Designing an antibody against a phage-related protein

The target is a phage-related protein from Nitrobacteraceae, possibly a single domain of it. The site combines a largely hydrophobic patch of strands with loops bearing charged side chains.

Target sequence: MWTYRCYDDGGSLNLWQRWYDATTTAQGSHSSVFDNLEGRDVWKKPYSDILDKKNKIIEIRLTDAAKIEWRVLGFYGTARREFIVVAICNHKQKVYDPADVKKTAVKRKKEIEANPKKALACVRPT

Starting antibody Fv: VH: EVQLVESGGGLIQPGGSLRLSCAASGFTLDKYEMSWVRQAPGKGLEWVSVIDQRGFTYYADSVKGRFTISRDNSKNTLYLQMSSLRAEDTAVYYCARLTSPFSLYWGQGTMVTVSS VL: DIQMTQSPFTLSASVGDRVTITCRASQSVGKDLNWYQQKPGKAPKLLIYAASKLESGVPSRFSGSESGTDFTLTISSLQPEDFATYYCQQSKFYVQTFGQGTKVEIK

This is the structural model for those sequences.
Amino acid sequence: MWTYRCYDDGGSLNLWQRWYDATTTAQGSHSSVFDNLEGRDVWKKPYSDILDKKNKIIEIRLTDAAKIEWRVLGFYGTARREFIVVAICNHKQKVYDPADVKKTAVKRKKEIEANPKKALACVRPT
Amino acid sequence: EVQLVESGGGLIQPGGSLRLSCAASGFTLDKYEMSWVRQAPGKGLEWVSVIDQRGFTYYADSVKGRFTISRDNSKNTLYLQMSSLRAEDTAVYYCARLTSPFSLYWGQGTMVTVSS
Amino acid sequence: DIQMTQSPFTLSASVGDRVTITCRASQSVGKDLNWYQQKPGKAPKLLIYAASKLESGVPSRFSGSESGTDFTLTISSLQPEDFATYYCQQSKFYVQTFGQGTKVEIK
Repeated sequence: MWTYRCYDDGGSLNLWQRWYDATTTAQGSHSSVFDNLEGRDVWKKPYSDILDKKNKIIEIRLTDAAKIEWRVLGFYGTARREFIVVAICNHKQKVYDPADVKKTAVKRKKEIEANPKKALACVRPT
Repeated sequence: EVQLVESGGGLIQPGGSLRLSCAASGFTLDKYEMSWVRQAPGKGLEWVSVIDQRGFTYYADSVKGRFTISRDNSKNTLYLQMSSLRAEDTAVYYCARLTSPFSLYWGQGTMVTVSS
Repeated sequence: DIQMTQSPFTLSASVGDRVTITCRASQSVGKDLNWYQQKPGKAPKLLIYAASKLESGVPSRFSGSESGTDFTLTISSLQPEDFATYYCQQSKFYVQTFGQGTKVEIK
């Protein structure tokens, strides 16, 4: 069973749930992608890939009903079947939006590594 | 039948290098997380390194920077490249496959002796 | 790293005895705790996985149990082939750790 933590950006709701609630066109594909991933011990293509090999940042890929390509960015925890969500962005014609999201993801990972309380337990949005 | 057969052990002097091999049969190696575990003579088991299905690697602090785990999927073979060897690296080295729910299946081991 | 504290280090017993070996994790590992048996000159052999599940082909006199971070391997009636060294191992984390081992010897 997969467990999750989410970067604590100070919101009253974790960043992953906020995006999910605000992005109703993605809810179906999000459910399909994460149902598939949670049936596996290791996440691979087509739903997951390495975004930054040096810093071990992982992207989860989904395309919503409006054809927007979303990326859930995170990294694997030290425990097995743990994924830590640090950012969500869209991807258009090989460009990430926000443009600096890779840098943000790496920064947030480093913050969590220095202080584990910077990531709080969260559950996969449904 | 699943089998793991280690080879490449032997006598080596301190500061030397050695590559261990683990030939896997009965399963596809890159579908599983693979580990090296060692045991010094008369001592307990010590985890050394792991490579997961994605190619991510992890190392015990005692070997970090000196040992490299890798695999060759075309030969279904796991490797441990050891360098800057020390007397405390003397051990039987076991290849092991991690099987869900996360227990190890062991090879027979190969002996590495690091001695002046 | 998670430390696995195994006790006793050595245990003397007679055939027919009930044997209990304890392993304590320094933090929660859930049920990701395994027990291995090792005889001299041989590779370790899996006995118990997921804290309490018996590996195929392992005699039913072996059992595992857990309470929080404390784990127990029990041999209900020791047999001559059970004189060996036993190790616990946590596998919750990619960085795995073993207990120090318990040697079960003839009394």

All structures and binding effects here are predictions from computer models, not measurements. Numbering runs sequentially along each chain. Antibody residues are marked VH or VL, and unmarked residues are the target's.

At the outset, VH CDR2 lies against Val42 and the strand residues Ile50, Lys56, Ile58 and Tyr76. VL CDR3 follows the loop from Thr78 to Arg80, and VH Glu33 forms a salt bridge with Arg80. Each mutant is compared with the baseline, the best design so far.

Would VL Phe93→His hurt how this binder sticks to the target?

Result: No, likely no real effect. Histidine keeps the packing on Thr78 and Ala79 and the backbone hydrogen bond to Arg80. Its extra hydrogen bond to Thr78 brings no clear benefit, and the baseline stands.

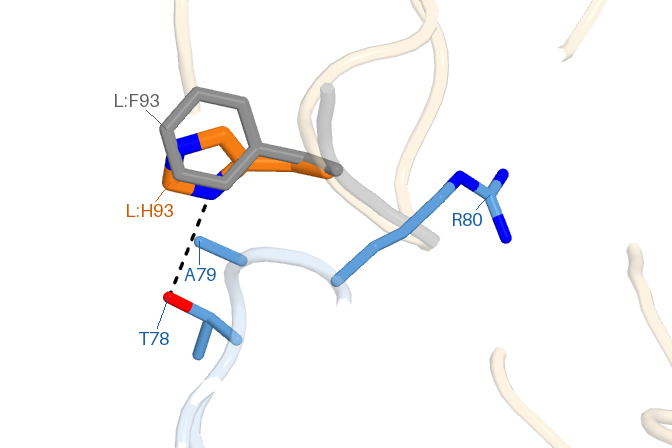
VL Phe93→His beside Thr78, Ala79 and Arg80, with the old side chain gray, the new one orange and the target blue. The close-ups each come from a single predicted structure, whose polar contacts are dashed; a bond that most other predictions lack is treated as absent in the text.

Is predicted binding stronger or weaker with VL Phe93→Tyr?

Result: Neither; about equal. Tyrosine still rests on Thr78 and Ala79, though the backbone bond to Arg80 drops out. The position seems to tolerate different aromatic rings, and the baseline is unchanged.

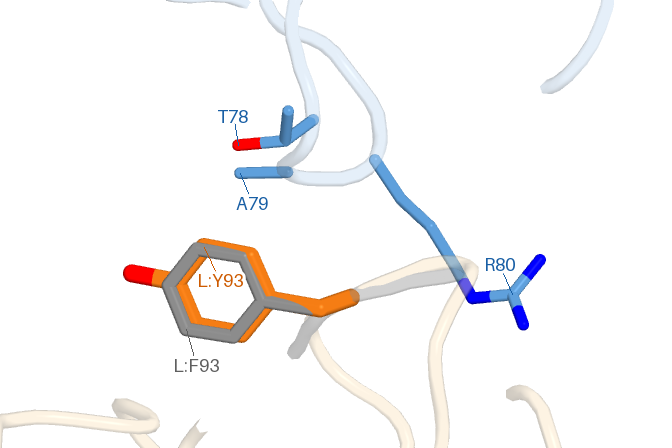
VL Phe93→Tyr near Thr78, Ala79 and Arg80.

Should we expect VH Arg54→Lys with VL Lys92→Arg to keep, gain or lose binding?

Result: Likely to keep it, so the baseline stays. VH Lys54 trades Val42 packing and a hydrogen bond to Tyr76 for contact with Ile50, Ile58 and the Trp43 backbone. VL Arg92 leaves Ala79 but retains its backbone bond with Arg80. Both swaps preserve charge, and the gains and losses may cancel.

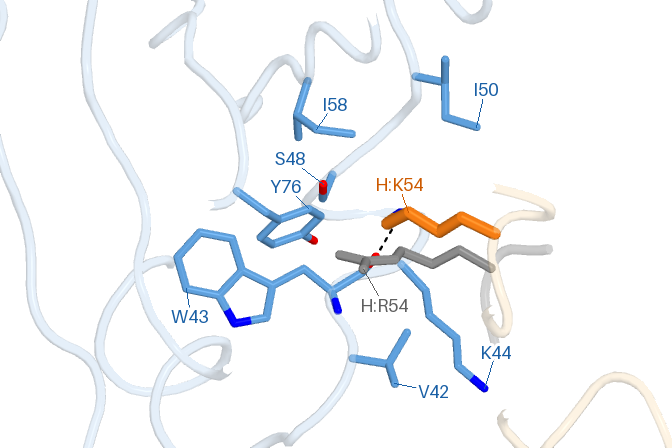
VH Arg54→Lys among Val42, Trp43, Ile50, Ile58 and Tyr76.

Would VH Lys31→Asp hurt binding?

Result: No, it should help, actually. The lysine had no steady contact, and the aspartate only grazes Lys44. The likely explanation is electrostatic: a negative charge replaces a positive one near a target lysine. This mutant becomes the baseline.

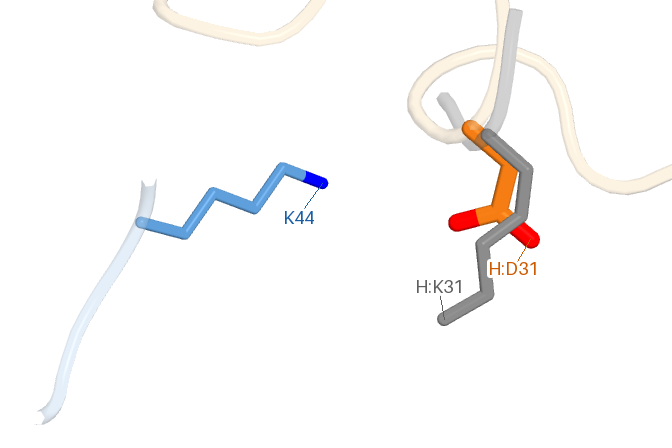
VH Lys31→Asp near Lys44.

Pick the word for predicted binding with VL Ser91→Met and VL Tyr94→Phe: stronger or weaker?

Result: Weaker, and the pair is dropped. Both positions keep their backbone bonds, and VL Phe94 still lies against Arg80, while neighboring VL Lys92 loses Ala79. These small shifts don't reveal whether the bulkier methionine or the missing hydroxyl is responsible.

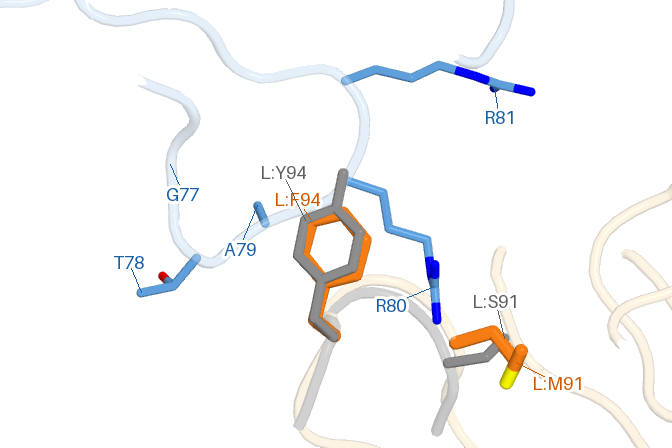
VL Ser91→Met and VL Tyr94→Phe along the loop from Gly77 to Arg81.

Is VL Tyr94→Asp expected to keep, gain or lose binding?

Result: Likely to lose a great deal, so tyrosine stays. Aspartate retains the backbone bond with Thr78 and replaces packing on Arg80 with a salt bridge. Charge pairing apparently cannot substitute for a broad ring against this arginine, which already has VH Glu33 as a partner.

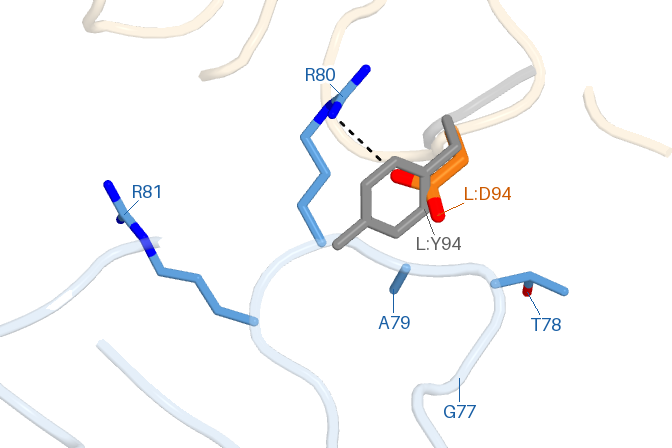
VL Tyr94→Asp beside Thr78 and Arg80.

Would VH Phe56→Tyr with VL Phe93→Leu hurt binding?

Result: Yes, it's predicted to hurt. VH Tyr56 loses Ile50 and Ile58, and VL Leu93 loses Thr78. Nearby, the VH Arg54 hydrogen bond to Tyr76 and the VL Lys92 contact with Ala79 disappear. New packing by VH Leu98 on Arg80 and VL Tyr94 on Ala79 seems not to compensate. Neither swap is kept.

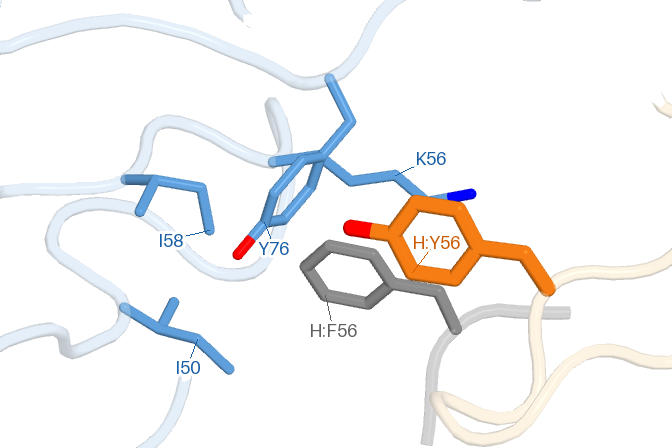
VH Phe56→Tyr against Ile50, Lys56, Ile58 and Tyr76.

Does modelled binding get stronger or weaker with VH Phe102→Gln and VL Phe93→Pro?

Result: Much weaker, and the pair is discarded. The old rings touched Asp41, Arg80 and Arg81 from VH, and Thr78 and Ala79 from VL. The mutant cannot be placed reliably, so its contacts are unknown. Proline might distort a loop that binds through its backbone, but that is a guess.

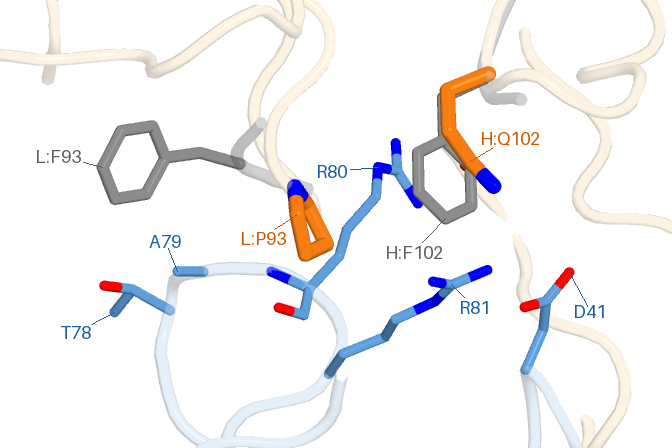
VH Phe102→Gln and VL Phe93→Pro laid onto the earlier design's pose, near Asp41 and Thr78 to Arg81.

Is VH Glu33→Gly with VH Arg54→Tyr predicted to keep, gain or lose binding?

Result: Likely to lose heavily, so the baseline holds. Again, no trustworthy binding arrangement emerges. Glycine cannot form the salt bridge to Arg80, a plausible cost, but replacing the arginine that touched Val42 and Tyr76 could also matter.

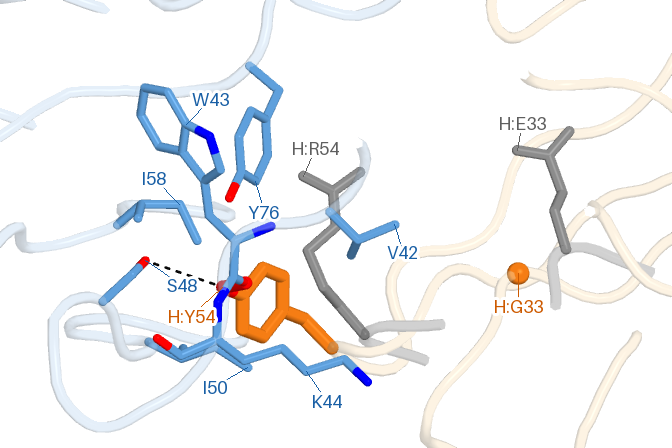
VH Arg54→Tyr and VH Glu33→Gly, with Val42, Ile50, Ile58 and Tyr76 among the target residues drawn.

Would VH Asp52→Ile with VH Arg54→His hurt binding?

Result: No, it should help, and this becomes the baseline. VH His54 leaves Val42, hydrogen-bonds to Ser48 as well as Tyr76, and nestles against Asp49, Ile50 and Ile58. A compact polar ring seems suited to this mixed surface. VH Asp30 gains a salt bridge to Lys44, VH Glu33 packs against Arg80, and VH Gln53 reaches Tyr76. VH residue 52 has no steady contact before or after, though it may contribute indirectly.

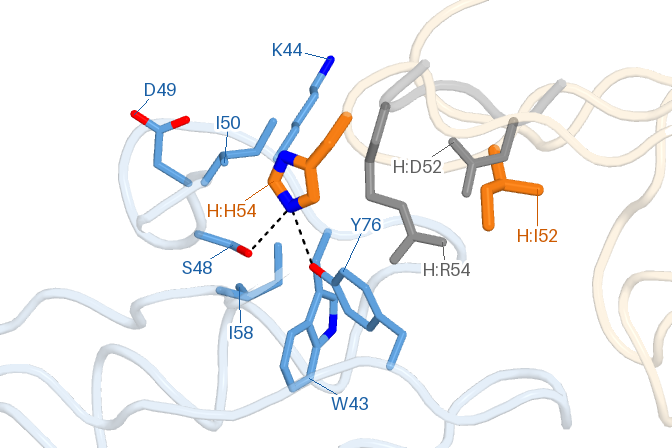
VH Arg54→His and VH Asp52→Ile near Ser48, Asp49, Ile50, Ile58 and Tyr76.

Should VH Asp31→Ile with VL Ser91→Ala bind more strongly or more weakly?

Result: Far more weakly, by prediction, and both are dropped. In the current baseline, VH Asp31 also forms a salt bridge with Lys44. Isoleucine merely leans on that lysine, and the VH Asp30 bridge vanishes too. VL Ala91 keeps its backbone bond to Arg80, making the lost charge pairs the likelier cause.

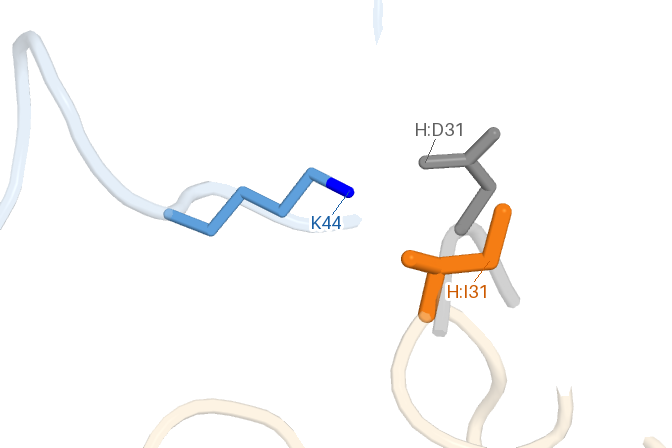
VH Asp31→Ile beside Lys44.

Is VH Gln53→Tyr with VL Tyr94→Gln expected to keep, gain or lose binding?

Result: Likely to lose a lot, so neither is adopted. VH Tyr53 adds Val42 contact, while VL Gln94 and VH His54 gain hydrogen bonds to the backbones of Gly77 and Trp43, respectively. But VL Gln94 no longer covers Arg80. That loss may outweigh the additions, although the swaps cannot be separated.

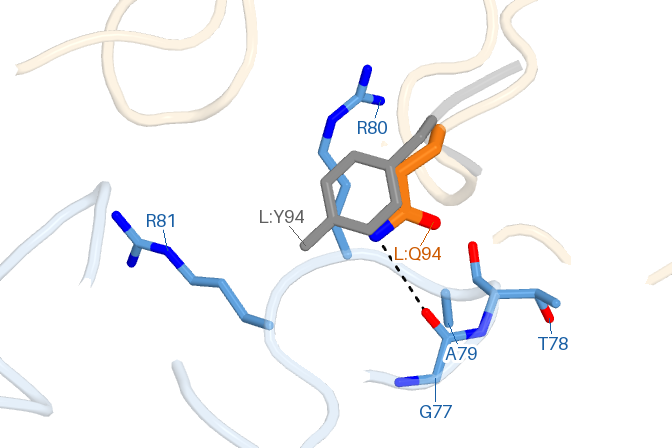
VL Tyr94→Gln along the loop from Gly77 to Arg81.

Would VH Asp31→Lys with VH Phe102→Trp hurt binding?

Result: Yes, it's predicted to hurt badly, and the baseline stays. Tryptophan keeps Arg80 and Arg81 and adds Asp41. Lysine gives up the Lys44 salt bridge and only brushes the loop. Restoring a positive charge already disfavored here probably contributes, while the larger ring's effect is unclear.

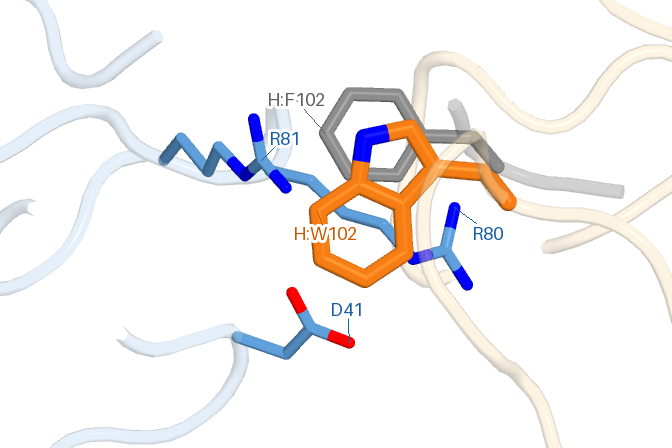
VH Phe102→Trp near Asp41, Arg80 and Arg81.

Which describes predicted binding with VH Asp31→Val and VH Gln53→Trp: stronger or weaker?

Result: Much weaker, so both are set aside. Both salt bridges to Lys44 disappear, and VH Trp53 sits on Val42 instead of Tyr76. VH His54 loses its Ser48 bond, and VH Glu33 its packing on Arg80. New hydrogen bonds from VH His54 to Trp43 and VH Thr57 to Lys56 apparently fall short.

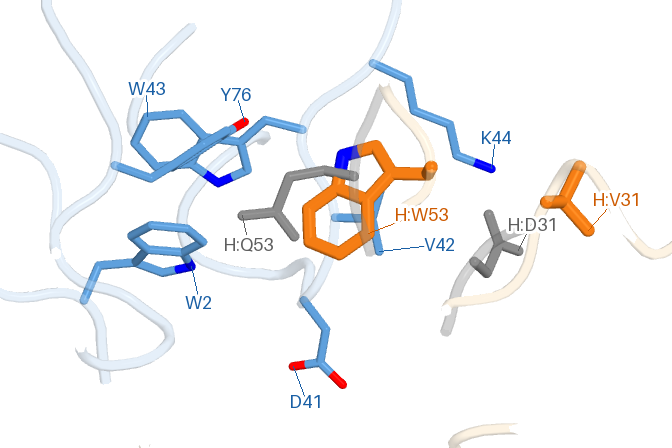
VH Gln53→Trp and VH Asp31→Val near Val42, Lys44 and Tyr76.

Should VL Tyr94→Leu keep, gain or lose predicted binding?

Result: Likely to lose binding, so tyrosine remains. The backbone bond with Thr78 survives, but packing on Thr78 and Arg80 does not. Being hydrophobic seems insufficient here without tyrosine's shape and reach.

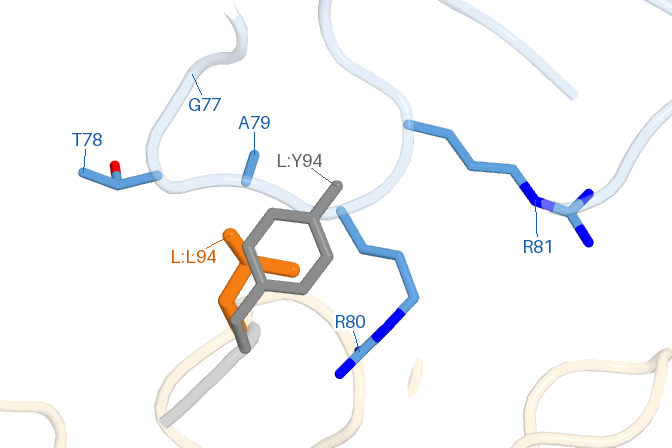
VL Tyr94→Leu beside Thr78 and Arg80.

Would VH Phe56→Tyr alone hurt binding?

Result: Yes, it's predicted to hurt, and phenylalanine stays. The ring keeps Lys56, Ile58 and Tyr76 but loses Ile50, as it did in the earlier paired mutant. The hydroxyl probably fits poorly in this greasy patch.

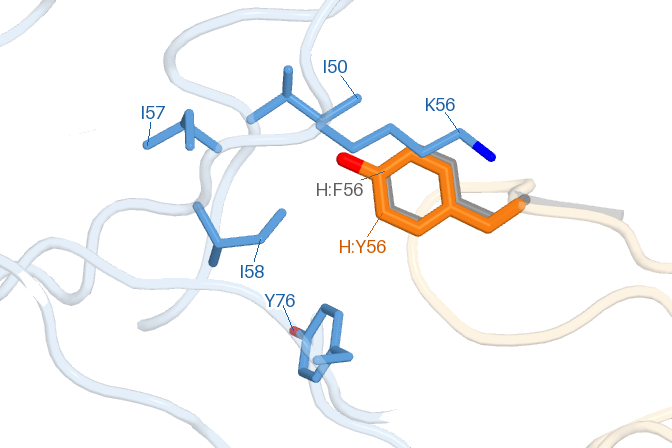
VH Phe56→Tyr among Ile50, Lys56, Ile58 and Tyr76.

Is predicted binding stronger or weaker with VH Thr99→Ser and VH Phe102→Ala?

Result: Stronger, and both swaps join the baseline. VH Ser99 skims Asp41, as threonine did, and now Arg81 too. VH Ala102 gives up the ring's packing on Arg80 and Arg81. The contacts don't explain the gain; perhaps the smaller pair lets neighboring loops settle closer.

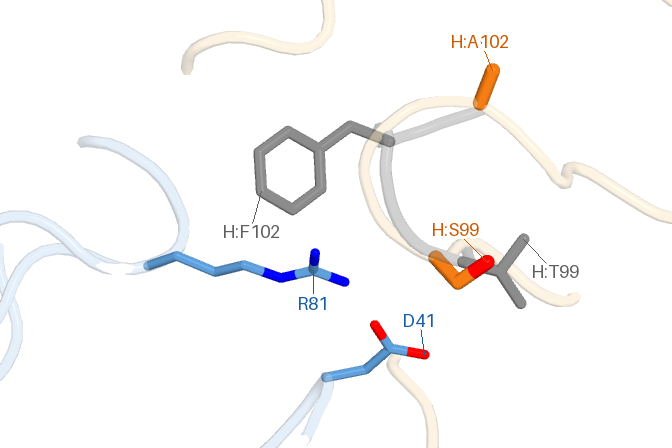
VH Phe102→Ala and VH Thr99→Ser near Asp41 and Arg81, with the old binder laid onto the new pose.

That mutant is the best overall, with a confidently modelled interface and far better predicted binding than the start. It carries VH Lys31→Asp, Asp52→Ile, Arg54→His, Thr99→Ser and Phe102→Ala, with VL unchanged.

Final sequence: VH: EVQLVESGGGLIQPGGSLRLSCAASGFTLDDYEMSWVRQAPGKGLEWVSVIIQHGFTYYADSVKGRFTISRDNSKNTLYLQMSSLRAEDTAVYYCARLSSPASLYWGQGTMVTVSS VL: DIQMTQSPFTLSASVGDRVTITCRASQSVGKDLNWYQQKPGKAPKLLIYAASKLESGVPSRFSGSESGTDFTLTISSLQPEDFATYYCQQSKFYVQTFGQGTKVEIK

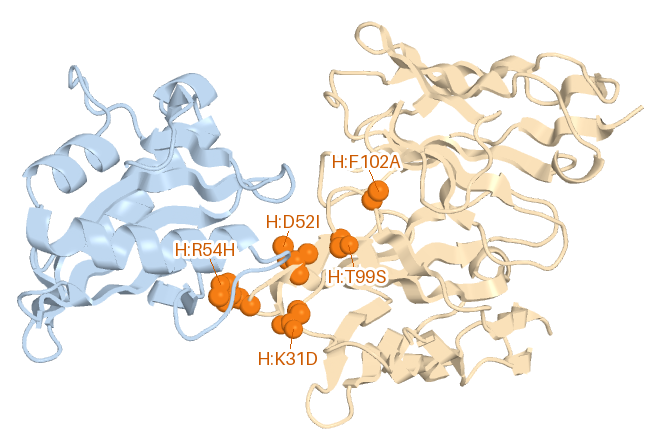
The final complex, with the target pale blue, the binder pale orange and side chains that differ from the start as orange spheres.

So what does this target want? Near Lys44, the predictions favor negative charge, supplied by VH Asp30 and VH Asp31. On the strands, they favor plain phenylalanine at VH 56 against Ile50 and Ile58. Beside it, the best design has VH His54, introduced with VH Ile52, bonding to Ser48 and Tyr76.

Around Arg80, the favored arrangement combines the VH Glu33 salt bridge, packing from VH Leu98 and VL Tyr94, and backbone hydrogen bonds from VL 91 to 94 along the target loop. VL 94 does best as tyrosine, whereas VL 93 accepts phenylalanine, histidine or tyrosine. Small residues at VH 99 and 102 are favored as a pair.

The predictions argue against lysine or hydrophobic residues at VH 31, a hydroxyl at VH 56, and losing the ring at VL 94, even for a salt bridge. Large rings at VH 53, glycine at VH 33 and proline at VL 93 also merit caution, though each was tested only alongside another swap.